# Fitting an antibody to the helices and loop of cytochrome c553

A lone tryptophan stood out among the charged and hydrophobic side chains of one patch on cytochrome c553 from Parvibacter caecicola. That patch, made of helices and a neighboring loop, was the site for a designed antibody Fv. All structures and outcomes described here were predicted by computer, and none was measured in an experiment.

Target sequence: MLITCRRCGRVHALGSCAVPEKPRRYARSEARAFRSSALWQRTAEEVRALDGNTCVVCMERDGAVNDRRLQVHHLDPLSETGTSCPSATDAARLATLCERCHEQAGRGDFSKEQLLEWMAAHRARFR

Starting antibody: VH: QVQLVQSGAEVKKPGSSVKVSCKASGGSFSNYAVSWVRQAPGQGLEWMGGIIPRFGITNYAQKFQGRVTITADESTSTAYMELSSLRSEDTAVYYCARPSGKVTGYGLDVWGKGTTVTVSS VL: QSVLTQPPSVSAAPGQKVTISCSGSSSNIGSNAVSWYQQLPGTAPKLLIYDNNKRPSGIPDRFSGSKSGTSATLGITGLQTGDEADYYCGTLDFSGGPQRVFGGGTKLTVL

Co-folded model of the target and the binder:
């Protein structure tokens, strides 16, 4: 899949940027810029729509609809993968979570495997 | 405190249909999944299906697919379960149940008292 | 045929301890929180344990739950005659879309 790369400004395959990643300090700045990008905004909209604009974990774990304070969570944190990794825009590695459940995911209250199962179940409700 | 109030007992003939109601009071209705669970005499609990009232999205146990219809009316805070083509083995107590919002892990902590449906000729 | 396997019955004397097992698979207990329900004769089921090991308000601490792998266990200590009931495990199963599944139930007799 071809993308407009935020790091080099060129169109190329996701994850194939020729410009080297900067030191960690610059990587955090790059993550903020990525999250403001048109590519990310479209990706986040798509993921929220796949998830029915509700928190995956609140519904599938707890049986409750929660559409408040939604965030799109990276199963593979950008701090570990960088913004050019295919996972950064792959809907299969992104989940809509409320603020509380996003914090729970970040501290490891449930595994990635468990979240993937919840995501699949949740998205099946809205196909 | 949420309560679920179910419709009264029914006696039905084979081949007919029954529609059981489950009215929620004392709390939010639309944002909590409602399950229907039945129990034949001397038998265990059997999940039939459920609904998310806000979206009208249902899923059904495979055993009941094609015979059960679950609906919800947000304006009256009422869920319904209709079972068609009744047979004598459908004689059971039918429960509605849902989370209260106070527990996690999809715990069904709110139950109706059950509706007895007797199918006899 | 129940997806979750429980012993059909267990018995013990008042004051004793009993455990009730619930065996499932990776698509249910292995992936999802387990709940336990008590059903006293002639009544609706009542939630005893949620989220594997947590008690709702009003459930005494002599009721406990645990989960390991694809199995769960309900423990009851200090048995009382009022504990005579049917006990069910329940969880979600994702193998054919999200469904609730229950164990076949265990009748506890207090002798």
């Amino acid at each position: 899949m071809l993308i407009t790369c935020r790091r080099c400004g060129r169109v190329h395959a996701l994850g194939s940027c020729a410009v080297p990643e900067k030191p960690r300090r610059y990587a955090r700045s790059e993550a903020r810029a990525f999250r403001s990008s048109a590519l990310w905004q479209r990706t986040a909209e798509e993921v929220r729509a796949l998830d029915g604009n509700t928190c995956v974990v609140c519904m599938e774990r707890d049986g409750a609809v929660n559409d408040r304070r939604l965030q799109v969570h990276h199963l593979d944190p950008l701090s570990e993968t960088g913004t050019s990794c295919p996972s950064a825009t792959d809907a299969a590695r992104l989940a809509t979570l409320c603020e509380r459940c996003h914090e729970q995911a970040g501290r490891g209250d449930f595994s990635k495997e468990q979240l993937l199962e919840w995501m699949a179940a949740h998205r099946a409700r809205f196909r | 405190q949420v309560q679920l109030v179910q419709s009264g007992a029914e006696v039905k003939k084979p081949g007919s249909s029954v529609k059981v109601s489950c009215k929620a009071s004392g709390g939010s209705f639309s944002n909590y999944a409602v399950s229907w669970v039945r129990q034949a005499p001397g038998q265990g609990l059997e999940w039939m299906g459920g609904i998310i009232p806000r979206f009208g999205i249902t899923n059904y146990a495979q055993k009941f697919q094609g015979r059960v219809t679950i609906t919800a009316d947000e304006s009256t805070s009422t869920a319904y379960m209709e079972l068609s083509s009744l047979r004598s083995e459908d004689t059971a107590v039918y429960y509605c149940a849902r989370p209260s919002g106070k527990v996690t892990g999809y715990g069904l902590d709110v139950w109706g008292k059950g509706t007895t449906v007797t199918v006899s000729s | 045929q129940s997806v979750l396997t429980q012993p059909p019955s267990v018995s013990a004397a008042p004051g004793q301890k009993v455990t009730i097992s619930c065996s499932g698979s990776s698509s249910n207990i292995g992936s999802n929180a387990v709940s336990w329900y008590q059903q006293l004769p002639g009544t609706a089921p009542k939630l005893l344990i949620y989220d594997n090991n947590k008690r709702p308000s009003g459930i005494p601490d002599r009721f406990s739950g645990s989960k390991s792998g694809t199995s769960a266990t309900l423990g009851i200590t200090g048995l009382q005659t009022g504990d005579e009931a049917d006990y069910y495990c329940g969880t979600l199963d994702f193998s054919g879309g999200p469904q609730r599944v229950f164990g076949g139930g265990t009748k506890l007799t207090v002798l």

Antibody residues carry H: for the heavy chain or L: for the light chain, numbered sequentially along each, while target residues have no prefix. Each variant was compared with its parent sequence, the best design up to that point.

At the start, the heavy chain lay along the target from Met59 to Asp67, with H:Asn31, H:Ala33, H:Gly105 and H:Tyr106 hydrogen bonding through their backbones. CDR-H2 also reached Arg125 and Phe126 on a helix, and L:Phe94 rested on the tryptophan, Trp118.

## The target loop and its flanks

The first variant put isoleucine in place of H:Tyr32 and asparagine in place of H:Tyr106, and the predicted effect was strongly negative. H:Tyr32 had leaned on Ala64, while H:Tyr106 had covered Glu60 through Gly63. Without these rings, the antibody could not be placed confidently on the target. Lost packing was a plausible cause, though neither swap was tested alone.

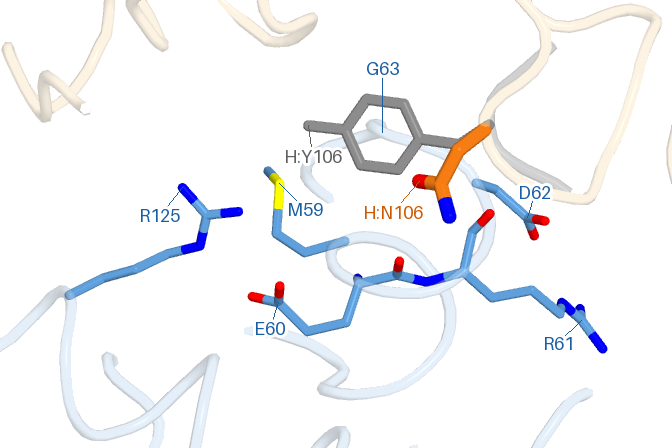
Asparagine (orange) in place of H:Tyr106 (gray), overlaid on the parent's pose, with target residues Met59 to Gly63 and Arg125 in blue. In every panel, a dashed line is a polar contact in that particular model; the text goes by what most predictions agree on, which may be fewer bonds.

Methionine in place of H:Arg54, with tyrosine in place of L:Pro98, also had a large negative predicted effect. The arginine had lain against Val65 and formed a salt bridge with Asp67, and the proline had touched Ala121. No reliable complex emerged. Methionine could not supply the charge, and tyrosine may have been too bulky beside the helix.

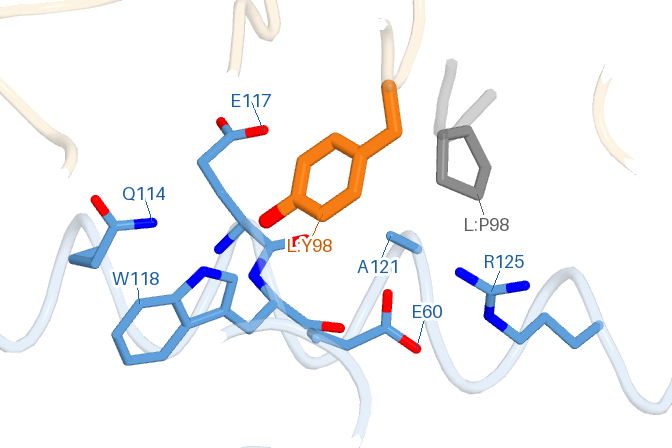
Tyrosine in place of L:Pro98, with target residues including Glu117, Trp118 and Ala121.

Next came methionine in place of H:Tyr32 and leucine in place of L:Pro98. The predicted effect was sharply negative. The original residues had met Ala64 and Ala121, respectively, but the variant's position was too uncertain to assign contacts. Both replacements were hydrophobic, which suggested that shape or rigidity mattered at one or both positions.

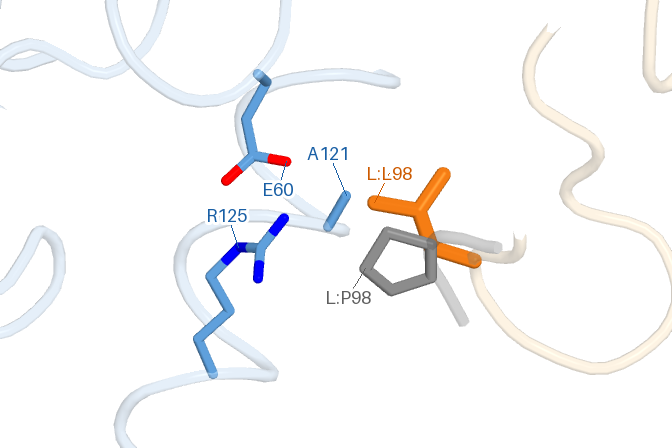
Leucine in place of L:Pro98, overlaid on the parent's pose, with the target's Glu60, Ala121 and Arg125.

For leucine in place of H:Ile52 together with arginine in place of H:Tyr106, the predicted effect was heavily negative. H:Ile52 had sat against Met59 and Arg125, and H:Tyr106 against the stretch around Arg61. The swaps moved a side-chain branch and added a positive charge, but without a trustworthy pose, the contacts could not show which did the damage.

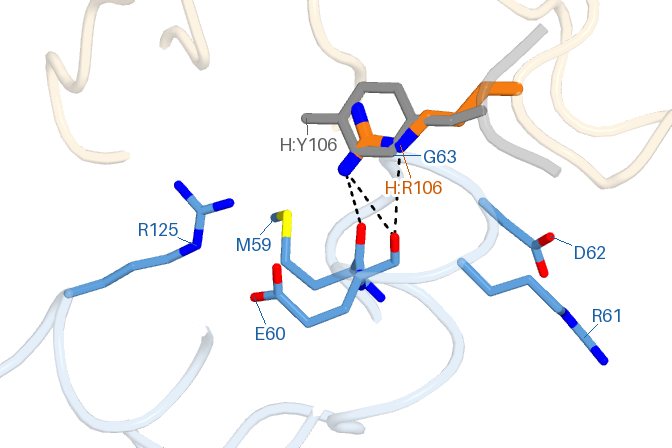
Arginine in place of H:Tyr106, with target residues Met59 to Gly63 and Arg125.

A single swap, valine in place of H:Ile52, had a negative predicted effect. Valine still met Met59 but no longer reached Arg125. It has isoleucine's branching with one carbon fewer, so the cost probably came from less complete packing. The starting antibody remained the parent sequence.

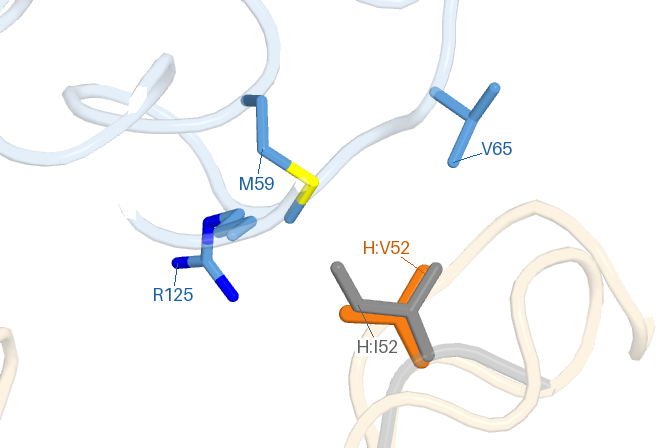
Valine in place of H:Ile52, with the target's Met59, Val65 and Arg125.

## Around Trp118 and Arg61

With glutamine in place of L:Asn32 and proline in place of L:Gly96, the predicted effect was positive. The asparagine had only grazed Gln114 and Trp118, whereas glutamine, one methylene longer, hydrogen bonded to Glu117 and Trp118. An amide can both donate and accept hydrogen bonds, a good match for a carboxylate beside an indole NH.

Neither residue at L:96 made lasting contact with the target, although proline may have stiffened CDR-L3, so the credit could not be divided. Elsewhere, H:Pro99 lost touch with Gly63, and the backbone of L:Ser31 lost its bond to Gln114. Both swaps entered the parent sequence.

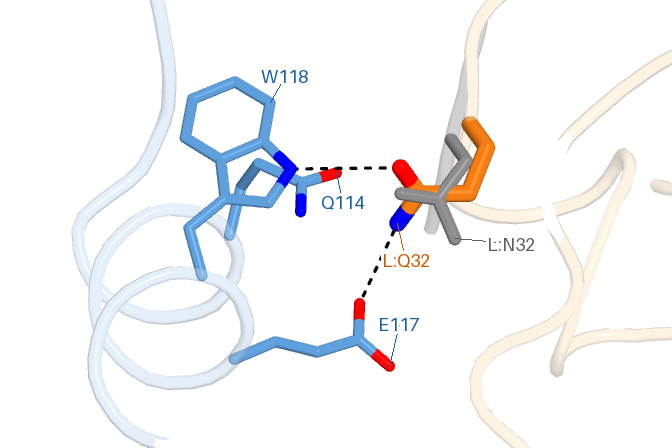
Glutamine in place of L:Asn32, with the target's Gln114, Glu117 and Trp118.

Arginine in place of H:Thr104 had a roughly neutral predicted effect. Threonine had rested on Asp62, while arginine lay against Arg61, bringing like charges together. H:Pro99 also regained its contact with Gly63. The new packing may have offset the repulsion, and the swap was not kept.

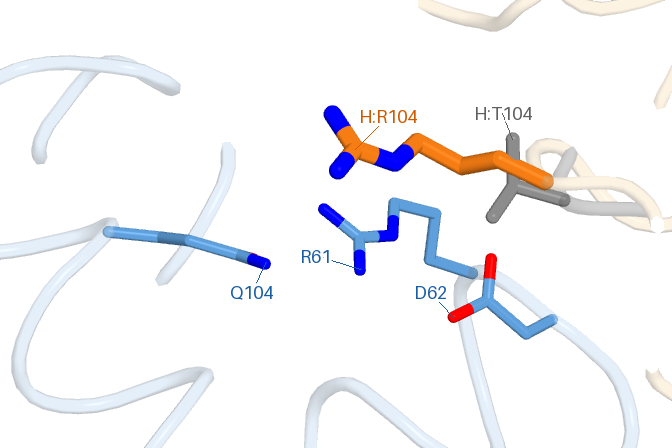
Arginine in place of H:Thr104, with the target's Arg61, Asp62 and Gln104.

The predicted effect of tyrosine in place of L:Gln32 was strongly negative. The hydrogen bonds to Glu117 and Trp118 vanished, leaving the ring only brushing Trp118, and L:Phe94 came away from those same residues. H:Tyr106 gained a bond to the Glu60 backbone but lost contact with Asp62. This part of the helix apparently suited a slim amide much better than a rigid ring.

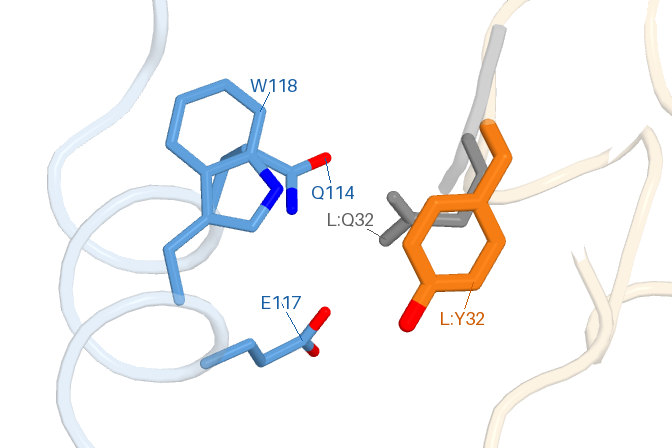
Tyrosine in place of L:Gln32, with the target's Gln114, Glu117 and Trp118.

## The stretch from Met59 to Asp67

Tyrosine in place of H:Ile52 produced a large negative predicted effect. Where isoleucine had fitted against Met59 and Arg125, this swap alone left the antibody without a dependable placement. Taken with the valine result, it suggested a snug space that valine underfilled and tyrosine overcrowded.

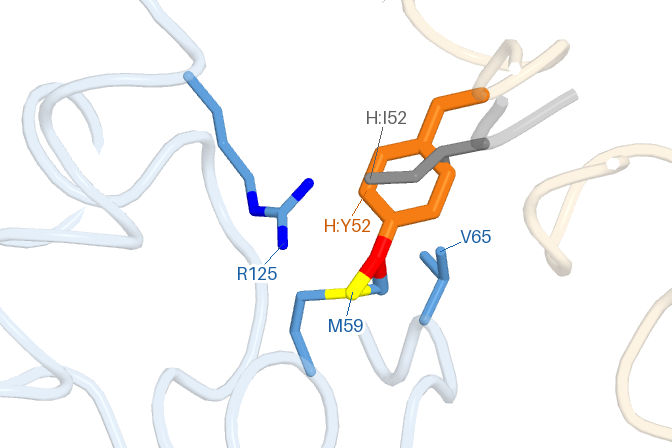
Tyrosine in place of H:Ile52, with the target's Met59, Val65 and Arg125.

Another variant combined lysine in place of H:Arg54 with lysine in place of H:Gly105, and its predicted effect was severely negative. In the parent sequence, the arginine paired with Asp67 and the glycine backbone bonded to Asp62. The variant gave no credible complex, despite keeping a positive charge at H:54. Lysine may have lacked arginine's bonding geometry, or the glycine position may have had no room for a side chain.

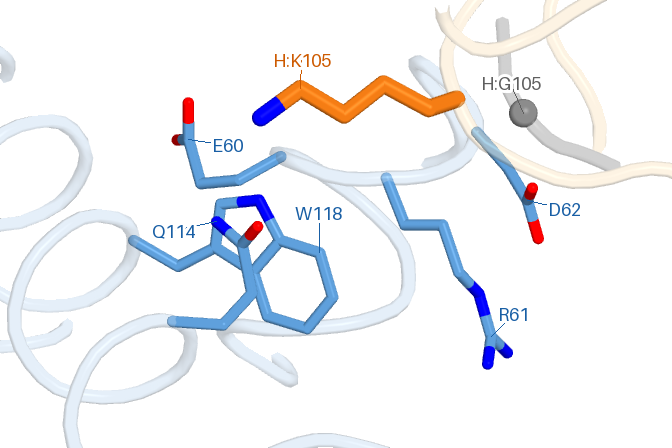
Lysine in place of H:Gly105, with the target's Glu60, Arg61, Asp62, Gln114 and Trp118.

Pairing valine in place of H:Ile52 with arginine in place of H:Tyr106 had a negative predicted effect. Valine again fell short of Arg125. The arginine kept the tyrosine's contacts from Arg61 to Gly63, added a salt bridge with Glu60 and bonded to the backbones of Met59 and Glu60. However, it also approached the positive Arg125, and L:Phe94 slipped off Ala121.

The extra polar contacts apparently did not repay those costs. That a pose survived here cast suspicion on leucine in the earlier pairing with H:Arg106, although the parent sequences differed.

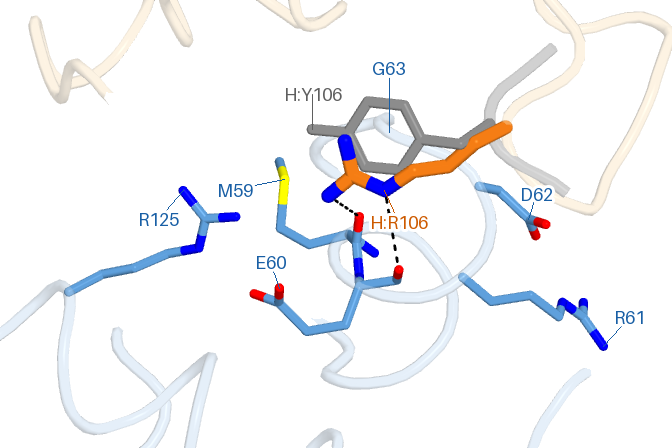
Arginine in place of H:Tyr106, shown with the target's Met59 to Gly63 and Arg125.

When tyrosine went in place of H:Asn31 and valine in place of L:Leu92, the predicted effect was strongly negative. H:Asn31 had nestled against Val65 and bonded to it backbone to backbone, while L:Leu92 had scarcely reached Glu60. The new complex was too uncertain to interpret. A large ring might have disturbed the backbone pairing, but the valine could not be excluded as a cause.

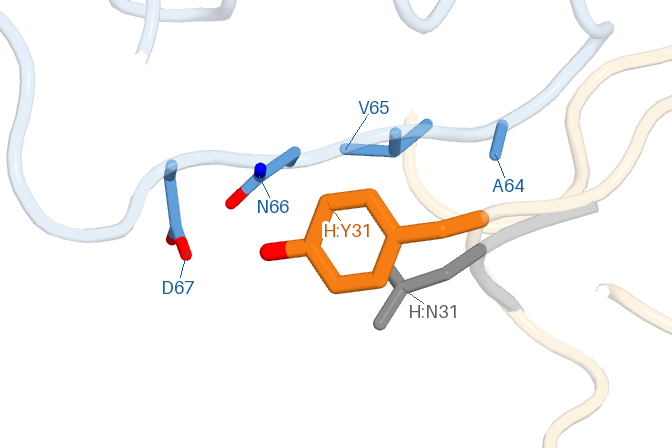
Tyrosine in place of H:Asn31, overlaid on the parent's pose, with target residues Ala64 to Asp67.

Threonine in place of H:Tyr106, tried alone, had a positive predicted effect. Tyrosine had covered Arg61, Asp62 and Gly63 and shared a backbone hydrogen bond with Arg61, yet threonine merely skimmed Arg61. H:Pro99 returned to Gly63, and L:Phe94 lost Ala121.

The contacts did not readily explain the gain. Perhaps a small, beta-branched residue let CDR-H3 settle more comfortably against the target. H:Thr106 joined the parent sequence.

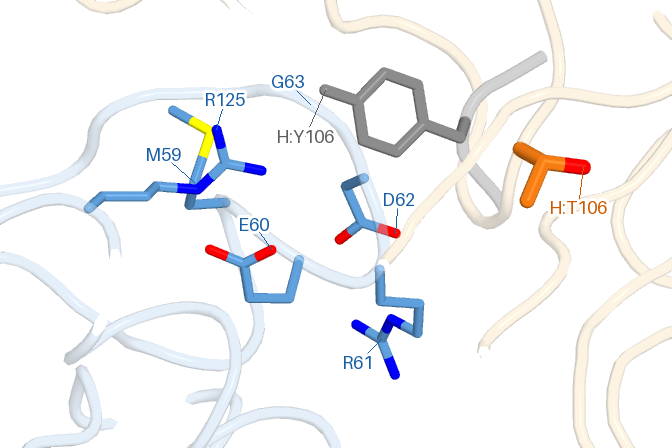
Threonine in place of H:Tyr106, with target residues Met59 to Gly63 and Arg125.

Serine in place of H:Asn31 came with phenylalanine in place of L:Gln32, for a sharply negative predicted effect. In the parent sequence, H:Asn31 held Val65, and L:Gln32 now bonded to Gln114 as well as Glu117 and Trp118. No convincing pose remained. Phenylalanine's side chain could make none of those bonds, echoing the tyrosine result at L:32, though serine may have contributed too.

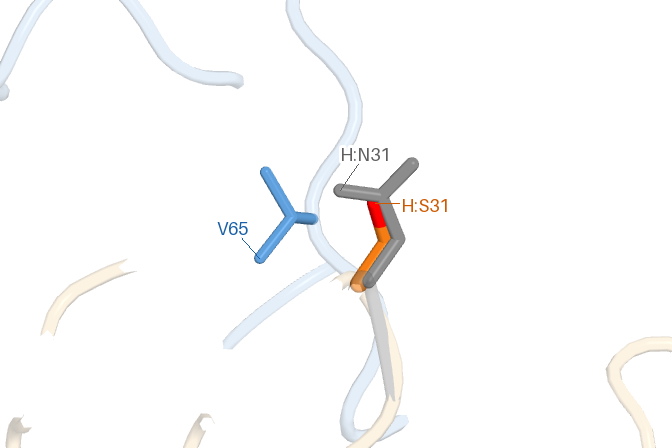
Serine in place of H:Asn31, overlaid on the parent's pose, with the target's Val65.

The predicted effect of arginine in place of H:Tyr32 plus leucine in place of H:Arg54 was heavily negative. The swaps removed the ring beside Ala64 and the salt bridge partner of Asp67, and the antibody's placement became unreliable. A positive charge on CDR-H1 seemingly could not make up for those losses.

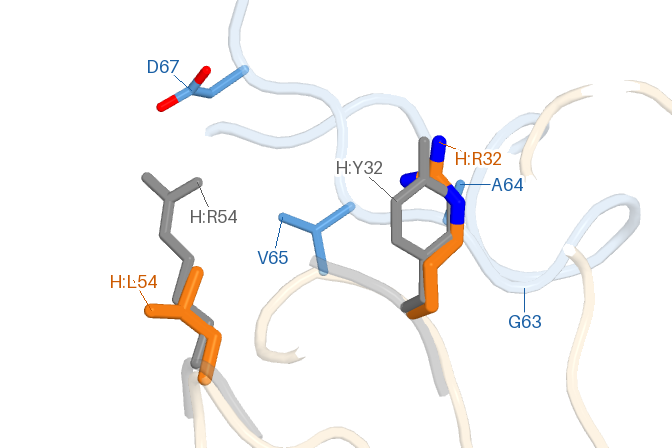
Arginine in place of H:Tyr32 and leucine in place of H:Arg54, with the target's Gly63, Ala64, Val65 and Asp67.

## The helical surface around Glu60 and Arg125

Phenylalanine in place of H:Ile57 and lysine in place of L:Leu92 together had a positive predicted effect. Like the isoleucine, H:Phe57 lay against Arg125 and Phe126, but it offered a flat ring suited to both guanidinium and aromatic neighbors. Where leucine had hardly met Glu60, L:Lys92 hydrogen bonded to the backbones of Glu60 and Arg61. Carbonyls near the end of a helix are often free to accept such bonds.

Nearby, H:Phe55 gained contact with Met59, L:Phe94 met Glu60, and H:Asn59 bonded to Arg125, which H:Ile52 no longer touched. Either swap or both could have driven the improvement, and both were carried forward.

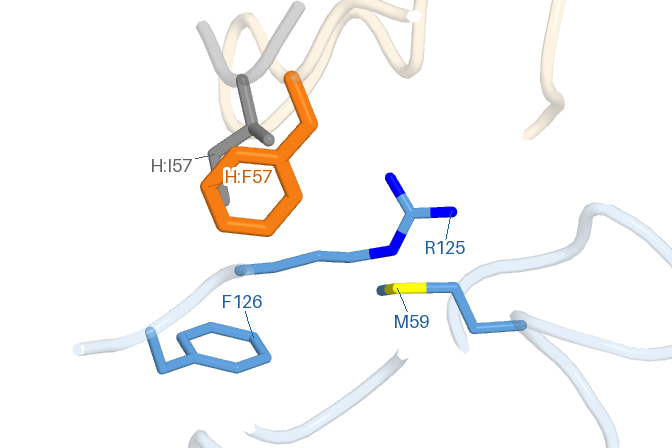
Phenylalanine in place of H:Ile57, with the target's Met59, Arg125 and Phe126.

With methionine in place of H:Pro99 and arginine in place of L:Phe94, the predicted effect was negative. Methionine touched Asp62 where proline had touched Gly63. Arginine formed a salt bridge with Glu117 but gave up the ring's packing across Glu60, Glu117, Trp118 and Ala121.

Although H:Phe57 gained Met59, H:Thr104 left Asp62, and the hydrogen bonds from H:Asn59 to Arg125 and from L:Gln32 to Glu117 disappeared. The charge pair was probably a poor trade for broad aromatic contact, though the methionine may have shared the blame. Neither swap was kept.

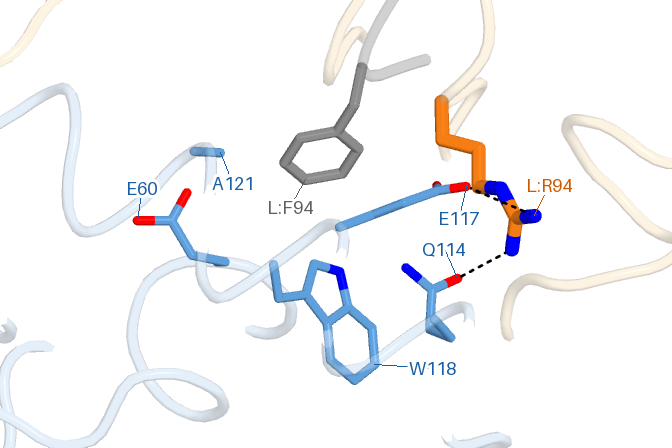
Arginine in place of L:Phe94, with the target's Glu60, Gln114, Glu117, Trp118 and Ala121.

## The whole interface

The best design overall carried H:Phe57, H:Thr106, L:Gln32, L:Lys92 and L:Pro96. Relative to the starting antibody, their combined predicted effect was strongly positive, and the interface was modelled with confidence.

Final antibody: VH: QVQLVQSGAEVKKPGSSVKVSCKASGGSFSNYAVSWVRQAPGQGLEWMGGIIPRFGFTNYAQKFQGRVTITADESTSTAYMELSSLRSEDTAVYYCARPSGKVTGTGLDVWGKGTTVTVSS VL: QSVLTQPPSVSAAPGQKVTISCSGSSSNIGSQAVSWYQQLPGTAPKLLIYDNNKRPSGIPDRFSGSKSGTSATLGITGLQTGDEADYYCGTKDFSPGPQRVFGGGTKLTVL

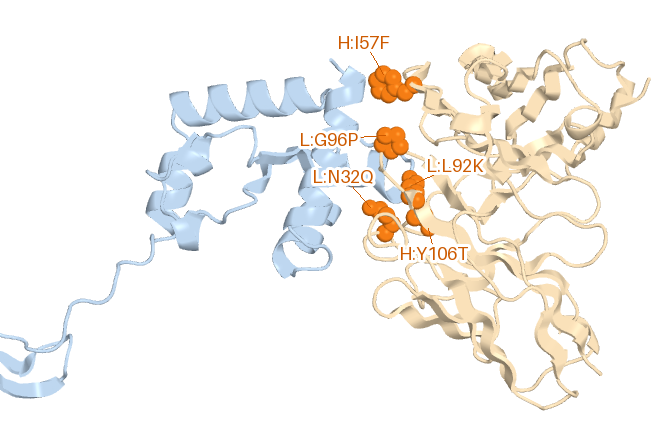
The whole final complex, with the target in pale blue, the antibody in pale orange and the side chains that differ from the start as orange spheres.

Along the target loop, the predictions favored a close backbone fit, with H:Asn31 bonded to Val65, H:Ala33 to Gly63 and H:Gly105 to the adjoining Asp62. They favored keeping the ring of H:Tyr32 on Ala64 and the charge of H:Arg54 at Asp67, although these were only ever changed in paired swaps. H:52 did best with the medium-sized isoleucine against Met59, and H:106 did better with threonine than with tyrosine.

On the helices, the favored design set the aromatic H:Phe55 and H:Phe57 around Phe126, L:Phe94 across Trp118 and the compact L:Pro98 against Ala121. It also used polar side chains with enough reach: glutamine at L:32 for Gln114, Glu117 and Trp118, and lysine at L:92 for the backbone of Glu60 and Arg61.

The predictions argued against aromatic rings at H:52 and L:32, against shortening H:Ile52 and, less directly, against bulk at H:Gly105 or L:Pro98. They also gave no reason to add arginines near the target's acidic residues. Arg61 and Arg125 lay close by, and no variant with a new arginine improved on its parent sequence, even when a salt bridge formed.